Biochemist: The target is an AIG2-like gamma-glutamyl cyclotransferase from Gammaproteobacteria: MNWYFAYGSNMNPARMQARGMTVLEALSGHLPGYSLCFNKRAADRAPGRAYANIRHQREGRVEGVLYRLADAGEIAKLDHFEGTPIYYSRECLPIVAAHGVQPAWVYIANPAFREEGLLPSADYLAHLLAGRELLSEAYWSTLAAWSVHPD

The starting nanobody, numbered sequentially along its chain, is: EVQLLESGGGEVQPGGSLRLSCAASGFTLYDYLSSWYRQAPGKQREWVSTIDRNGGIQYAESVKGRFTISRDNAKNTLYLQMSSLRAEDTAVYYCATLLTTRRSRYSYRVEQYWGQGTLVTVKP

Predicted complex (target, then binder):
Amino acid sequence: MNWYFAYGSNMNPARMQARGMTVLEALSGHLPGYSLCFNKRAADRAPGRAYANIRHQREGRVEGVLYRLADAGEIAKLDHFEGTPIYYSRECLPIVAAHGVQPAWVYIANPAFREEGLLPSADYLAHLLAGRELLSEAYWSTLAAWSVHPD
Amino acid sequence: EVQLLESGGGEVQPGGSLRLSCAASGFTLYDYLSSWYRQAPGKQREWVSTIDRNGGIQYAESVKGRFTISRDNAKNTLYLQMSSLRAEDTAVYYCATLLTTRRSRYSYRVEQYWGQGTLVTVKP
């Protein structure tokens, strides 16, 4: 499978390039039945900070960027940056896009690394905001208003 | 024809400064996302900095506060001002542009174009 759904910092195309990903196409996509949260604990030297995650929520909706990757092997490059299988697990989920439902890889934080009450840094959140061209205005505005950890 | 041509590389002492240039032709730089990358011998290519079409700027952590990306839209040229250079900054530096082609309001195609690179050597 060469489809990947980014709801976190990889919505920034510069971040994808920095991580060596060869992307052929980017689409708006969403995942019903989940909600965005920032409860993946950051490295020990960054207390109070978190990275993006999704959690099941019956009436929830997560928007993101649905990438078509150059081939099925490309996703393995991201496993290193996501700390898979230790910090994040990679799942195949049905992403809704304009052309219909597209199965895609999605990273979900493992329970052992979830912590409530944390905040993203402003720099981290800026990566999510860079996905603006493929997010709805309402969703982007919700991200832009998210509380950030003081630096 | 899309072309990117880097210049400004050379040898410099630790703590020194250089300005790299990337002249673009065949497209308008400010319409797209443009980046600097570098590759040291025996290492994978590493992202350095990006400027997007809205003027948003991002830096790799290893260069924050030392490097400045900018562009001159009239000259269609991307710049990287490097200061406080260190031995670990030694690399071939490449500029790159992500050309996107809108397919609909919900999708775009992506093509990345690269320059030939310019060598920066920071002497021990």

Structural biologist: All structures and binding effects here are computed estimates, untested by experiment.

Biochemist: How does the binder mutation Y108V, in CDR3, affect complex formation?

Structural biologist: Complex formation is predicted to be strongly disfavoured. Y108 forms a backbone hydrogen bond with target A26 and rests against A26 and L134. The valine variant has no reliable placement, perhaps because it lacks the ring's broad surface. Tyrosine stays.

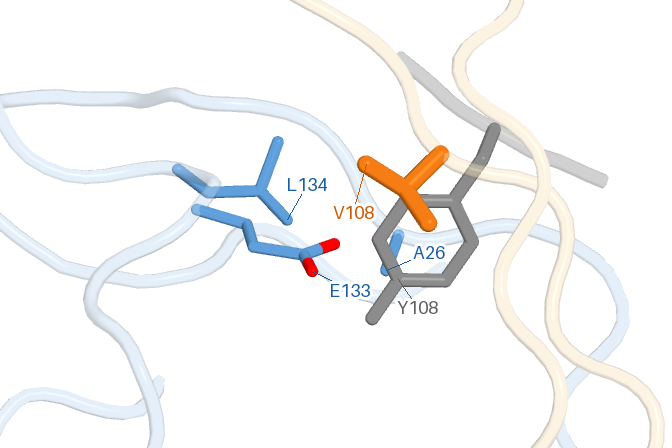
Y108V beside target A26, E133 and L134, with the old side chain gray, the new one orange and target residues blue. In every panel, a dashed line is a polar contact in that particular model; the text counts only contacts that most of the models share.

Biochemist: Do R109I and V110F, together in CDR3, sacrifice binding strength?

Structural biologist: No, predicted strength improves. R109 only grazes target L24 and E25, whereas isoleucine lies against E25. F110 keeps valine's contacts with target V23 and L24, including the backbone bond to L24, and adds E25 and A26. Broader packing plausibly outweighs a lost contact between binder Y37 and target Q17, though neither mutation is isolated. Both carry forward.

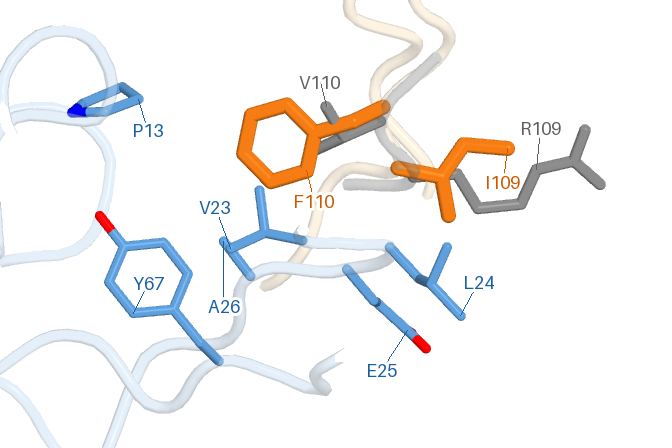
R109I and V110F with target P13, V23 to A26, and Y67.

Biochemist: Characterise the effect of S107F, in the same loop.

Structural biologist: Very unfavourable: modelled binding suffers badly. Serine sits against target L27, and with phenylalanine no convincing complex emerges. A hydrophobic replacement may suit this spot poorly, so serine remains.

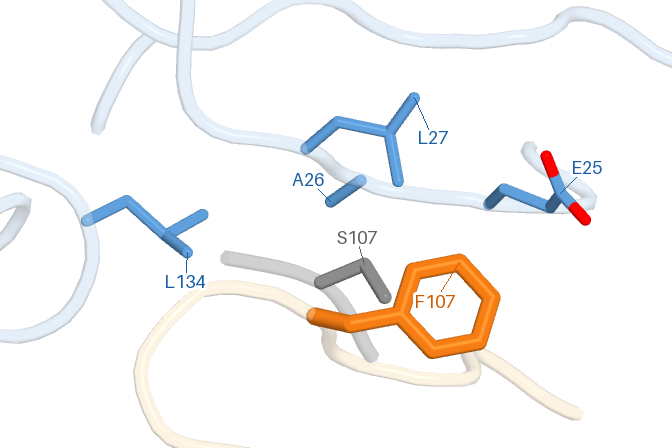
S107F near target E25, A26, L27 and L134.

Biochemist: Up, down or flat: how does R102Q in CDR3 affect binding?

Structural biologist: Sharply down, in the prediction. Arginine makes a salt bridge with target E133 and a hydrogen bond to its backbone. Neutral glutamine cannot form that bridge, which may explain why the binder's placement becomes uncertain. Arginine is kept.

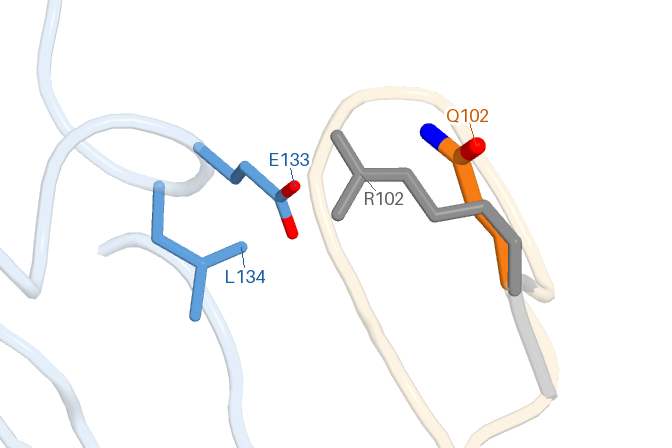
R102Q beside target E133 and L134.

Biochemist: In short, what is the expected effect of D52M in CDR2?

Structural biologist: It is expected to diminish binding. Aspartate brushes target N12, while methionine leans on A14. The new contact brings no net benefit, possibly because a short polar group better suits the neighbourhood of N12. Aspartate stays.

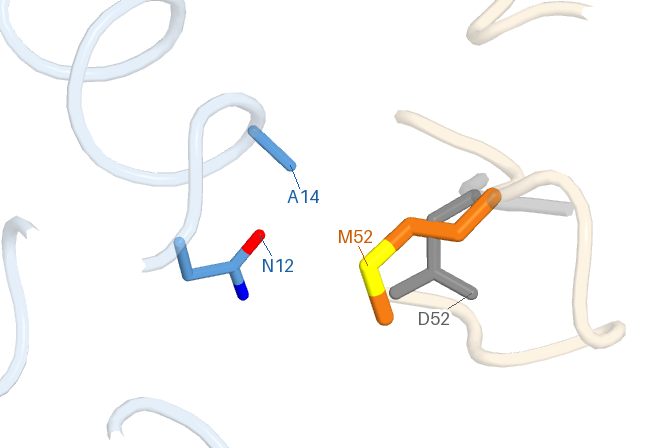
D52M with target N12 and A14.

Biochemist: Predict the outcome of R53K, next door, on complex formation.

Structural biologist: Complex formation is predicted to be favoured. Both residues form a salt bridge with target E133, so the contacts don't explain the gain. K53 joins the best design so far.

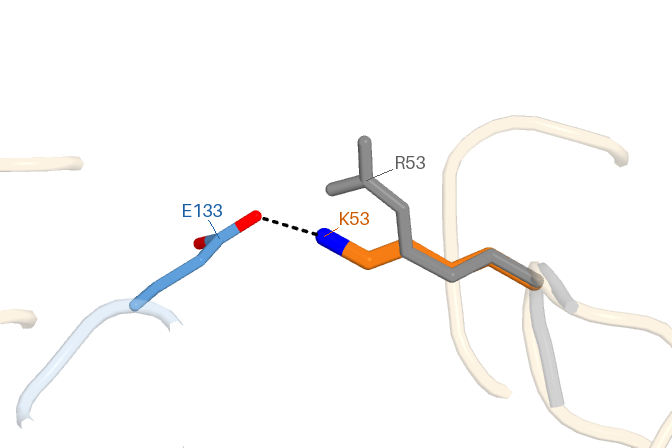
R53K beside target E133.

Biochemist: Does I57T, also in CDR2, sacrifice binding strength?

Structural biologist: No, computed strength is about the same. Neither residue touches the target consistently, which probably makes the added polarity immaterial. I57 is retained.

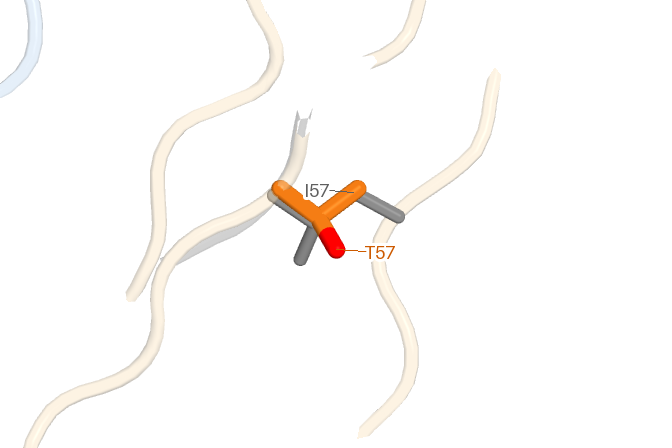
I57T, with no target residue close enough to be drawn.

Biochemist: Characterise a step combining Q58L in CDR2 with L98H and S107M in CDR3.

Structural biologist: Highly unfavourable: predicted binding suffers greatly. Beforehand, Q58 skims target N12, A14, R15 and H127, L98 just reaches Q17, and S107 meets L27. Afterwards there is no dependable arrangement to inspect, and the blame can't be apportioned. All three are dropped.

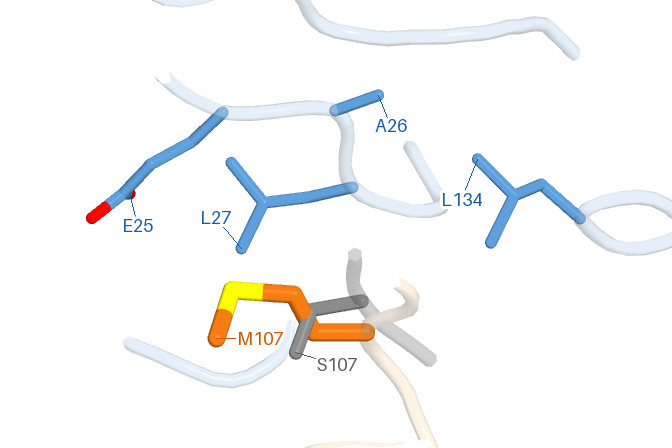
S107M near target E25, A26, L27 and L134.

Biochemist: Up, down or flat for L33T in CDR1 together with S107T?

Structural biologist: Far down, as modelled. L33 covers target P13 and A14 on a helix, and S107 touches L27, but the double mutant finds no clear position. Threonine shortens the first side chain and adds a branch near the backbone at both sites. Either change could matter, and neither is kept.

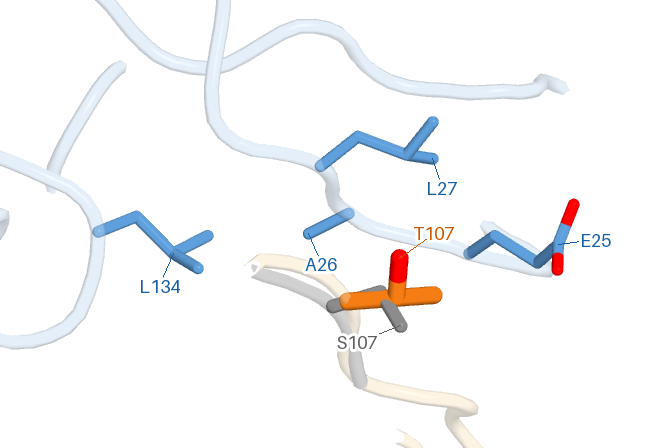
S107T near target E25, A26, L27 and L134.

Biochemist: Briefly, what should I expect from L33R with T50S in CDR2?

Structural biologist: Binding is expected to diminish greatly. L33 and T50 share target A14, with L33 also on P13, and the variant cannot be placed with confidence. A charge against that nonpolar patch could be costly, as could losing threonine's methyl group. Both are set aside.

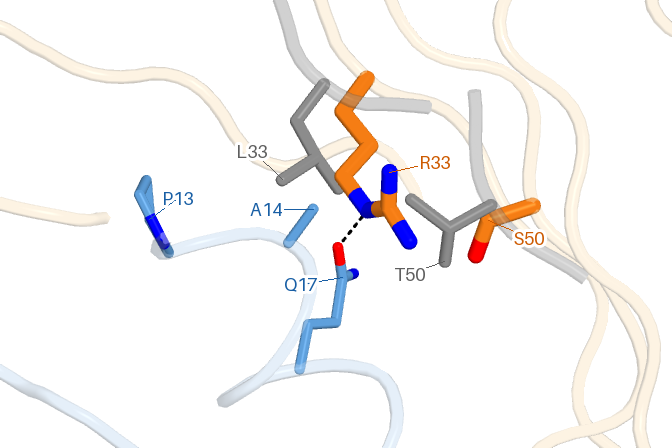
L33R and T50S with target P13, A14 and Q17.

Biochemist: What do L98D, I109E and F110R together do to complex formation?

Structural biologist: It is predicted to be heavily disfavoured. In the best design so far, F110 spans target P13, V23 to A26, and Y67, while I109 contacts E25 and L98 grazes Q17. With all three charged, no credible complex appears. Lost aromatic packing and repulsion from target E25 are possible causes that this step cannot separate. None carries forward.

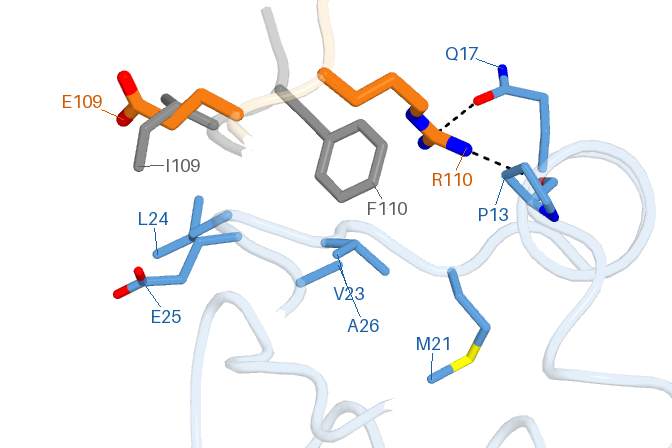
I109E and F110R with target P13, Q17, M21 and V23 to A26.

Biochemist: Does S107V alone sacrifice binding strength?

Structural biologist: Yes, much of the predicted strength is lost. Serine's contact with target L27 gives way to an unresolved interface. Valine is far smaller than phenylalanine yet also fares badly, suggesting that polarity or shape matters beyond size. Serine stays.

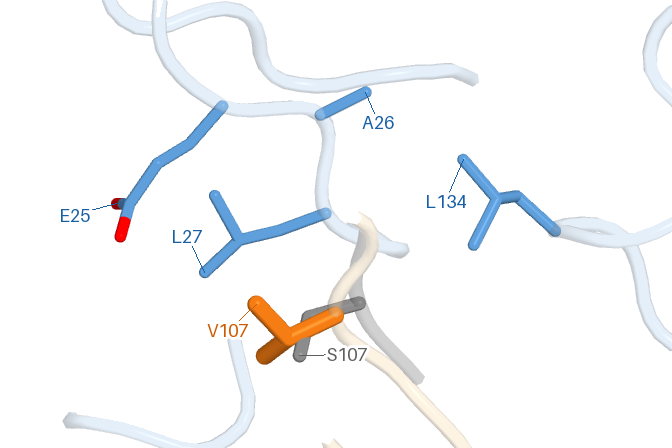
S107V near target E25, A26, L27 and L134.

Biochemist: Up, down or flat for R102K?

Structural biologist: Down, by prediction. Arginine holds both the side chain and backbone of target E133, whereas lysine makes no lasting contact. Binder Y37 also loses a hydrogen bond it has by now with target Q17. Charge alone seems insufficient without arginine's reach and multiple hydrogen bond donors, so R102 remains.

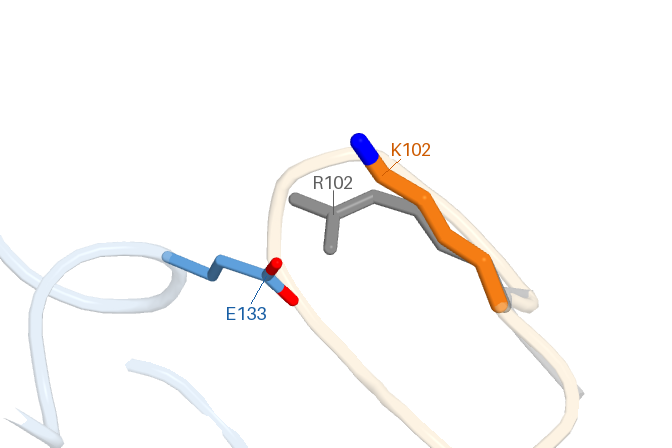
R102K beside target E133.

Biochemist: What is the expected effect of Y106I in CDR3?

Structural biologist: It is expected to weaken binding severely. Y106 pairs its backbone with target S28 and lies against S28 and A98. Isoleucine leaves the binding geometry undefined, perhaps because a branched side chain cannot replace the flat ring. Tyrosine is retained.

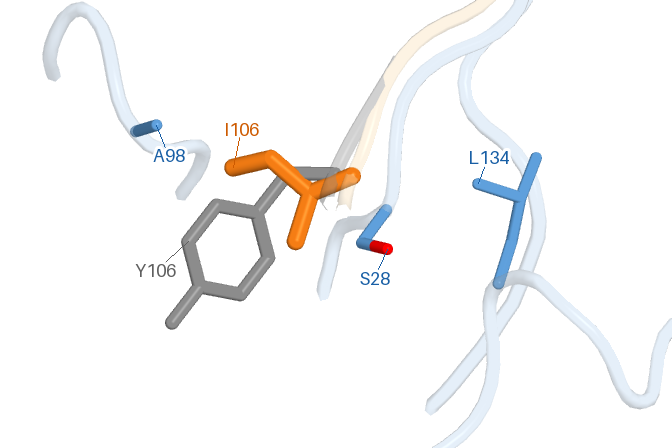
Y106I with target S28, A98 and L134.

Biochemist: Predict the outcome of Q58Y on complex formation.

Structural biologist: Complex formation is predicted to be favoured. Where glutamine makes only glancing contacts, tyrosine hydrogen bonds to target N12 and presses against A14 and H127, which plausibly explains the gain. Elsewhere, binder T50 trades packing on target A14 for a hydrogen bond to Q17, while binder Y37 and Q112 lose theirs to Q17. Y58 carries forward.

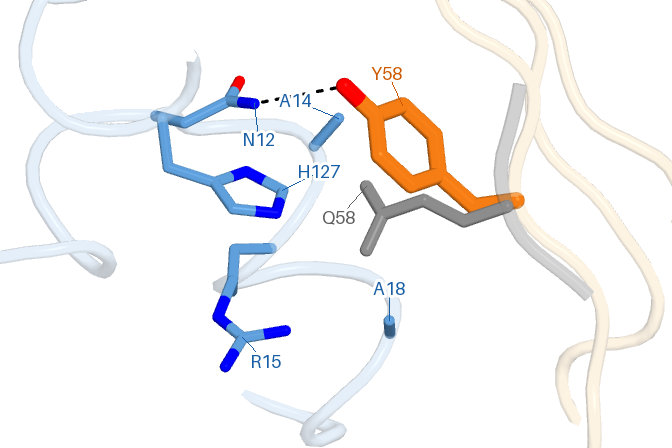
Q58Y among target N12, A14, R15, A18 and H127.

Biochemist: Do L33I and S34N in CDR1, with the reversal Y58Q, sacrifice binding strength?

Structural biologist: No, modelled strength improves. I33 keeps leucine's contacts with target P13 and A14, and binder position 34 has no consistent contact either way. Q58 gives up tyrosine's interactions but now hydrogen bonds to target R15 and the A14 backbone, and rests on R15. Binder T50 returns from target Q17 to A14, and binder Q112 regains its bond to Q17. All three mutations are kept, though this doesn't show that glutamine itself beats tyrosine.

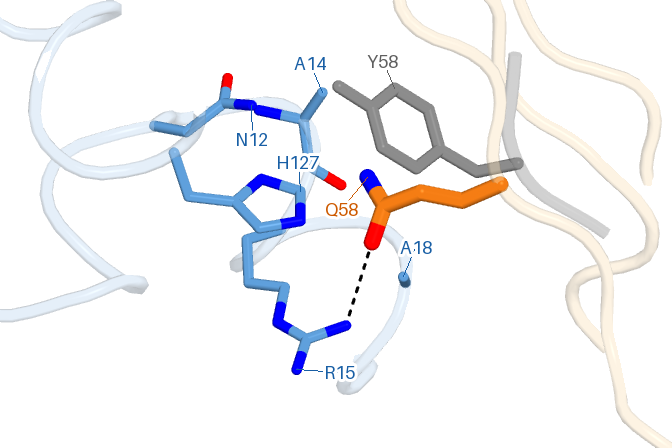
Y58Q among target N12, A14, R15, A18 and H127.

Biochemist: Characterise L98I, S107R and Y108V together.

Structural biologist: Unfavourable: predicted binding suffers. I98 packs against target Q17, as leucine now does. R107 keeps the contact with target L27 and adds a salt bridge to E25, so a long side chain can fit here. V108 retains the backbone bond to target A26 and the L134 contact, but stops packing against A26. Binder Q58 and Q112 lose their bonds to target R15 and Q17, and binder F110 leaves target Y67. Given its earlier result, Y108V is a suspect, but it isn't isolated here. None is kept.

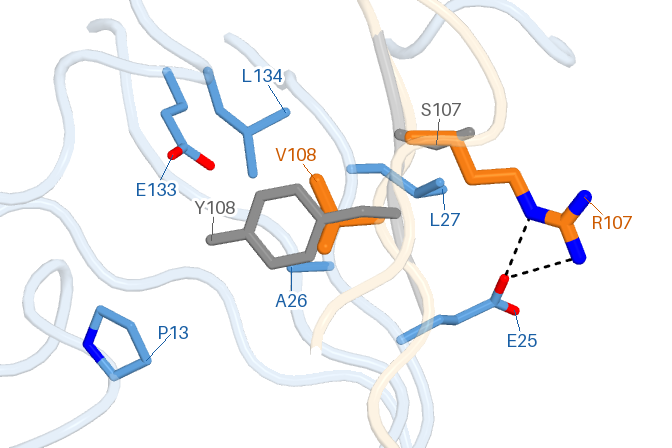
S107R and Y108V with target P13, E25 to L27, E133 and L134.

Biochemist: Up, down or flat for L98M?

Structural biologist: Essentially flat, as computed. The side chain shifts from target Q17 to P13, and binder T50 gains a hydrogen bond to Q17. It looks like an even exchange, and leucine stays.

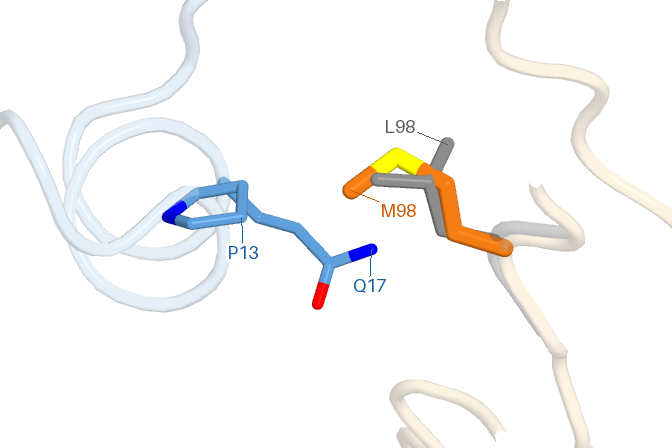
L98M with target P13 and Q17.

Biochemist: Which design ranks best overall?

Structural biologist: The one carrying L33I, S34N, R53K, R109I and V110F. Its predicted binding is far better than the start's, with a confidently modelled interface. Its sequence is: EVQLLESGGGEVQPGGSLRLSCAASGFTLYDYINSWYRQAPGKQREWVSTIDKNGGIQYAESVKGRFTISRDNAKNTLYLQMSSLRAEDTAVYYCATLLTTRRSRYSYIFEQYWGQGTLVTVKP

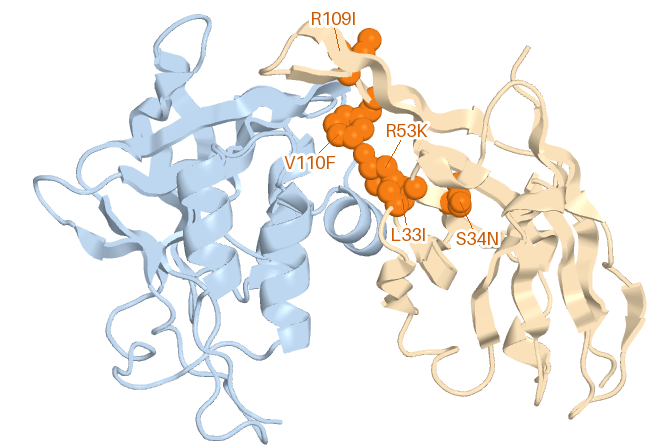
The whole final complex, with the target pale blue, the binder pale orange and side chains that differ from the start as orange spheres.

Biochemist: What does this target want from a binder?

Structural biologist: The predictions favour a CDR3 that runs along the target's strand, with binder positions 106, 108 and 110 making backbone bonds to target S28, A26 and L24. Aromatic side chains suit all three: tyrosine at 106 and 108, and phenylalanine at 110 alongside I109. Serine is the best supported choice at 107. Target E133 is best met by two positive charges, arginine at binder 102 and lysine at 53.

Against the target helix from P13 to A18, the favoured design packs I33, W47, T50 and L98. Binder D52 hydrogen bonds to target N12, and binder S35 and Q112 to target Q17. Position 58 accommodates tyrosine or glutamine, both able to hydrogen bond, while 57 tolerates threonine and 98 methionine.

The predictions argue against trading the tyrosines at 106 and 108 for branched aliphatic residues, putting valine or phenylalanine at 107 or methionine at 52, and replacing R102 even with lysine. Charges at 33, 98 and 110, or an acid at 109, also look risky, though that evidence comes only from combined mutations.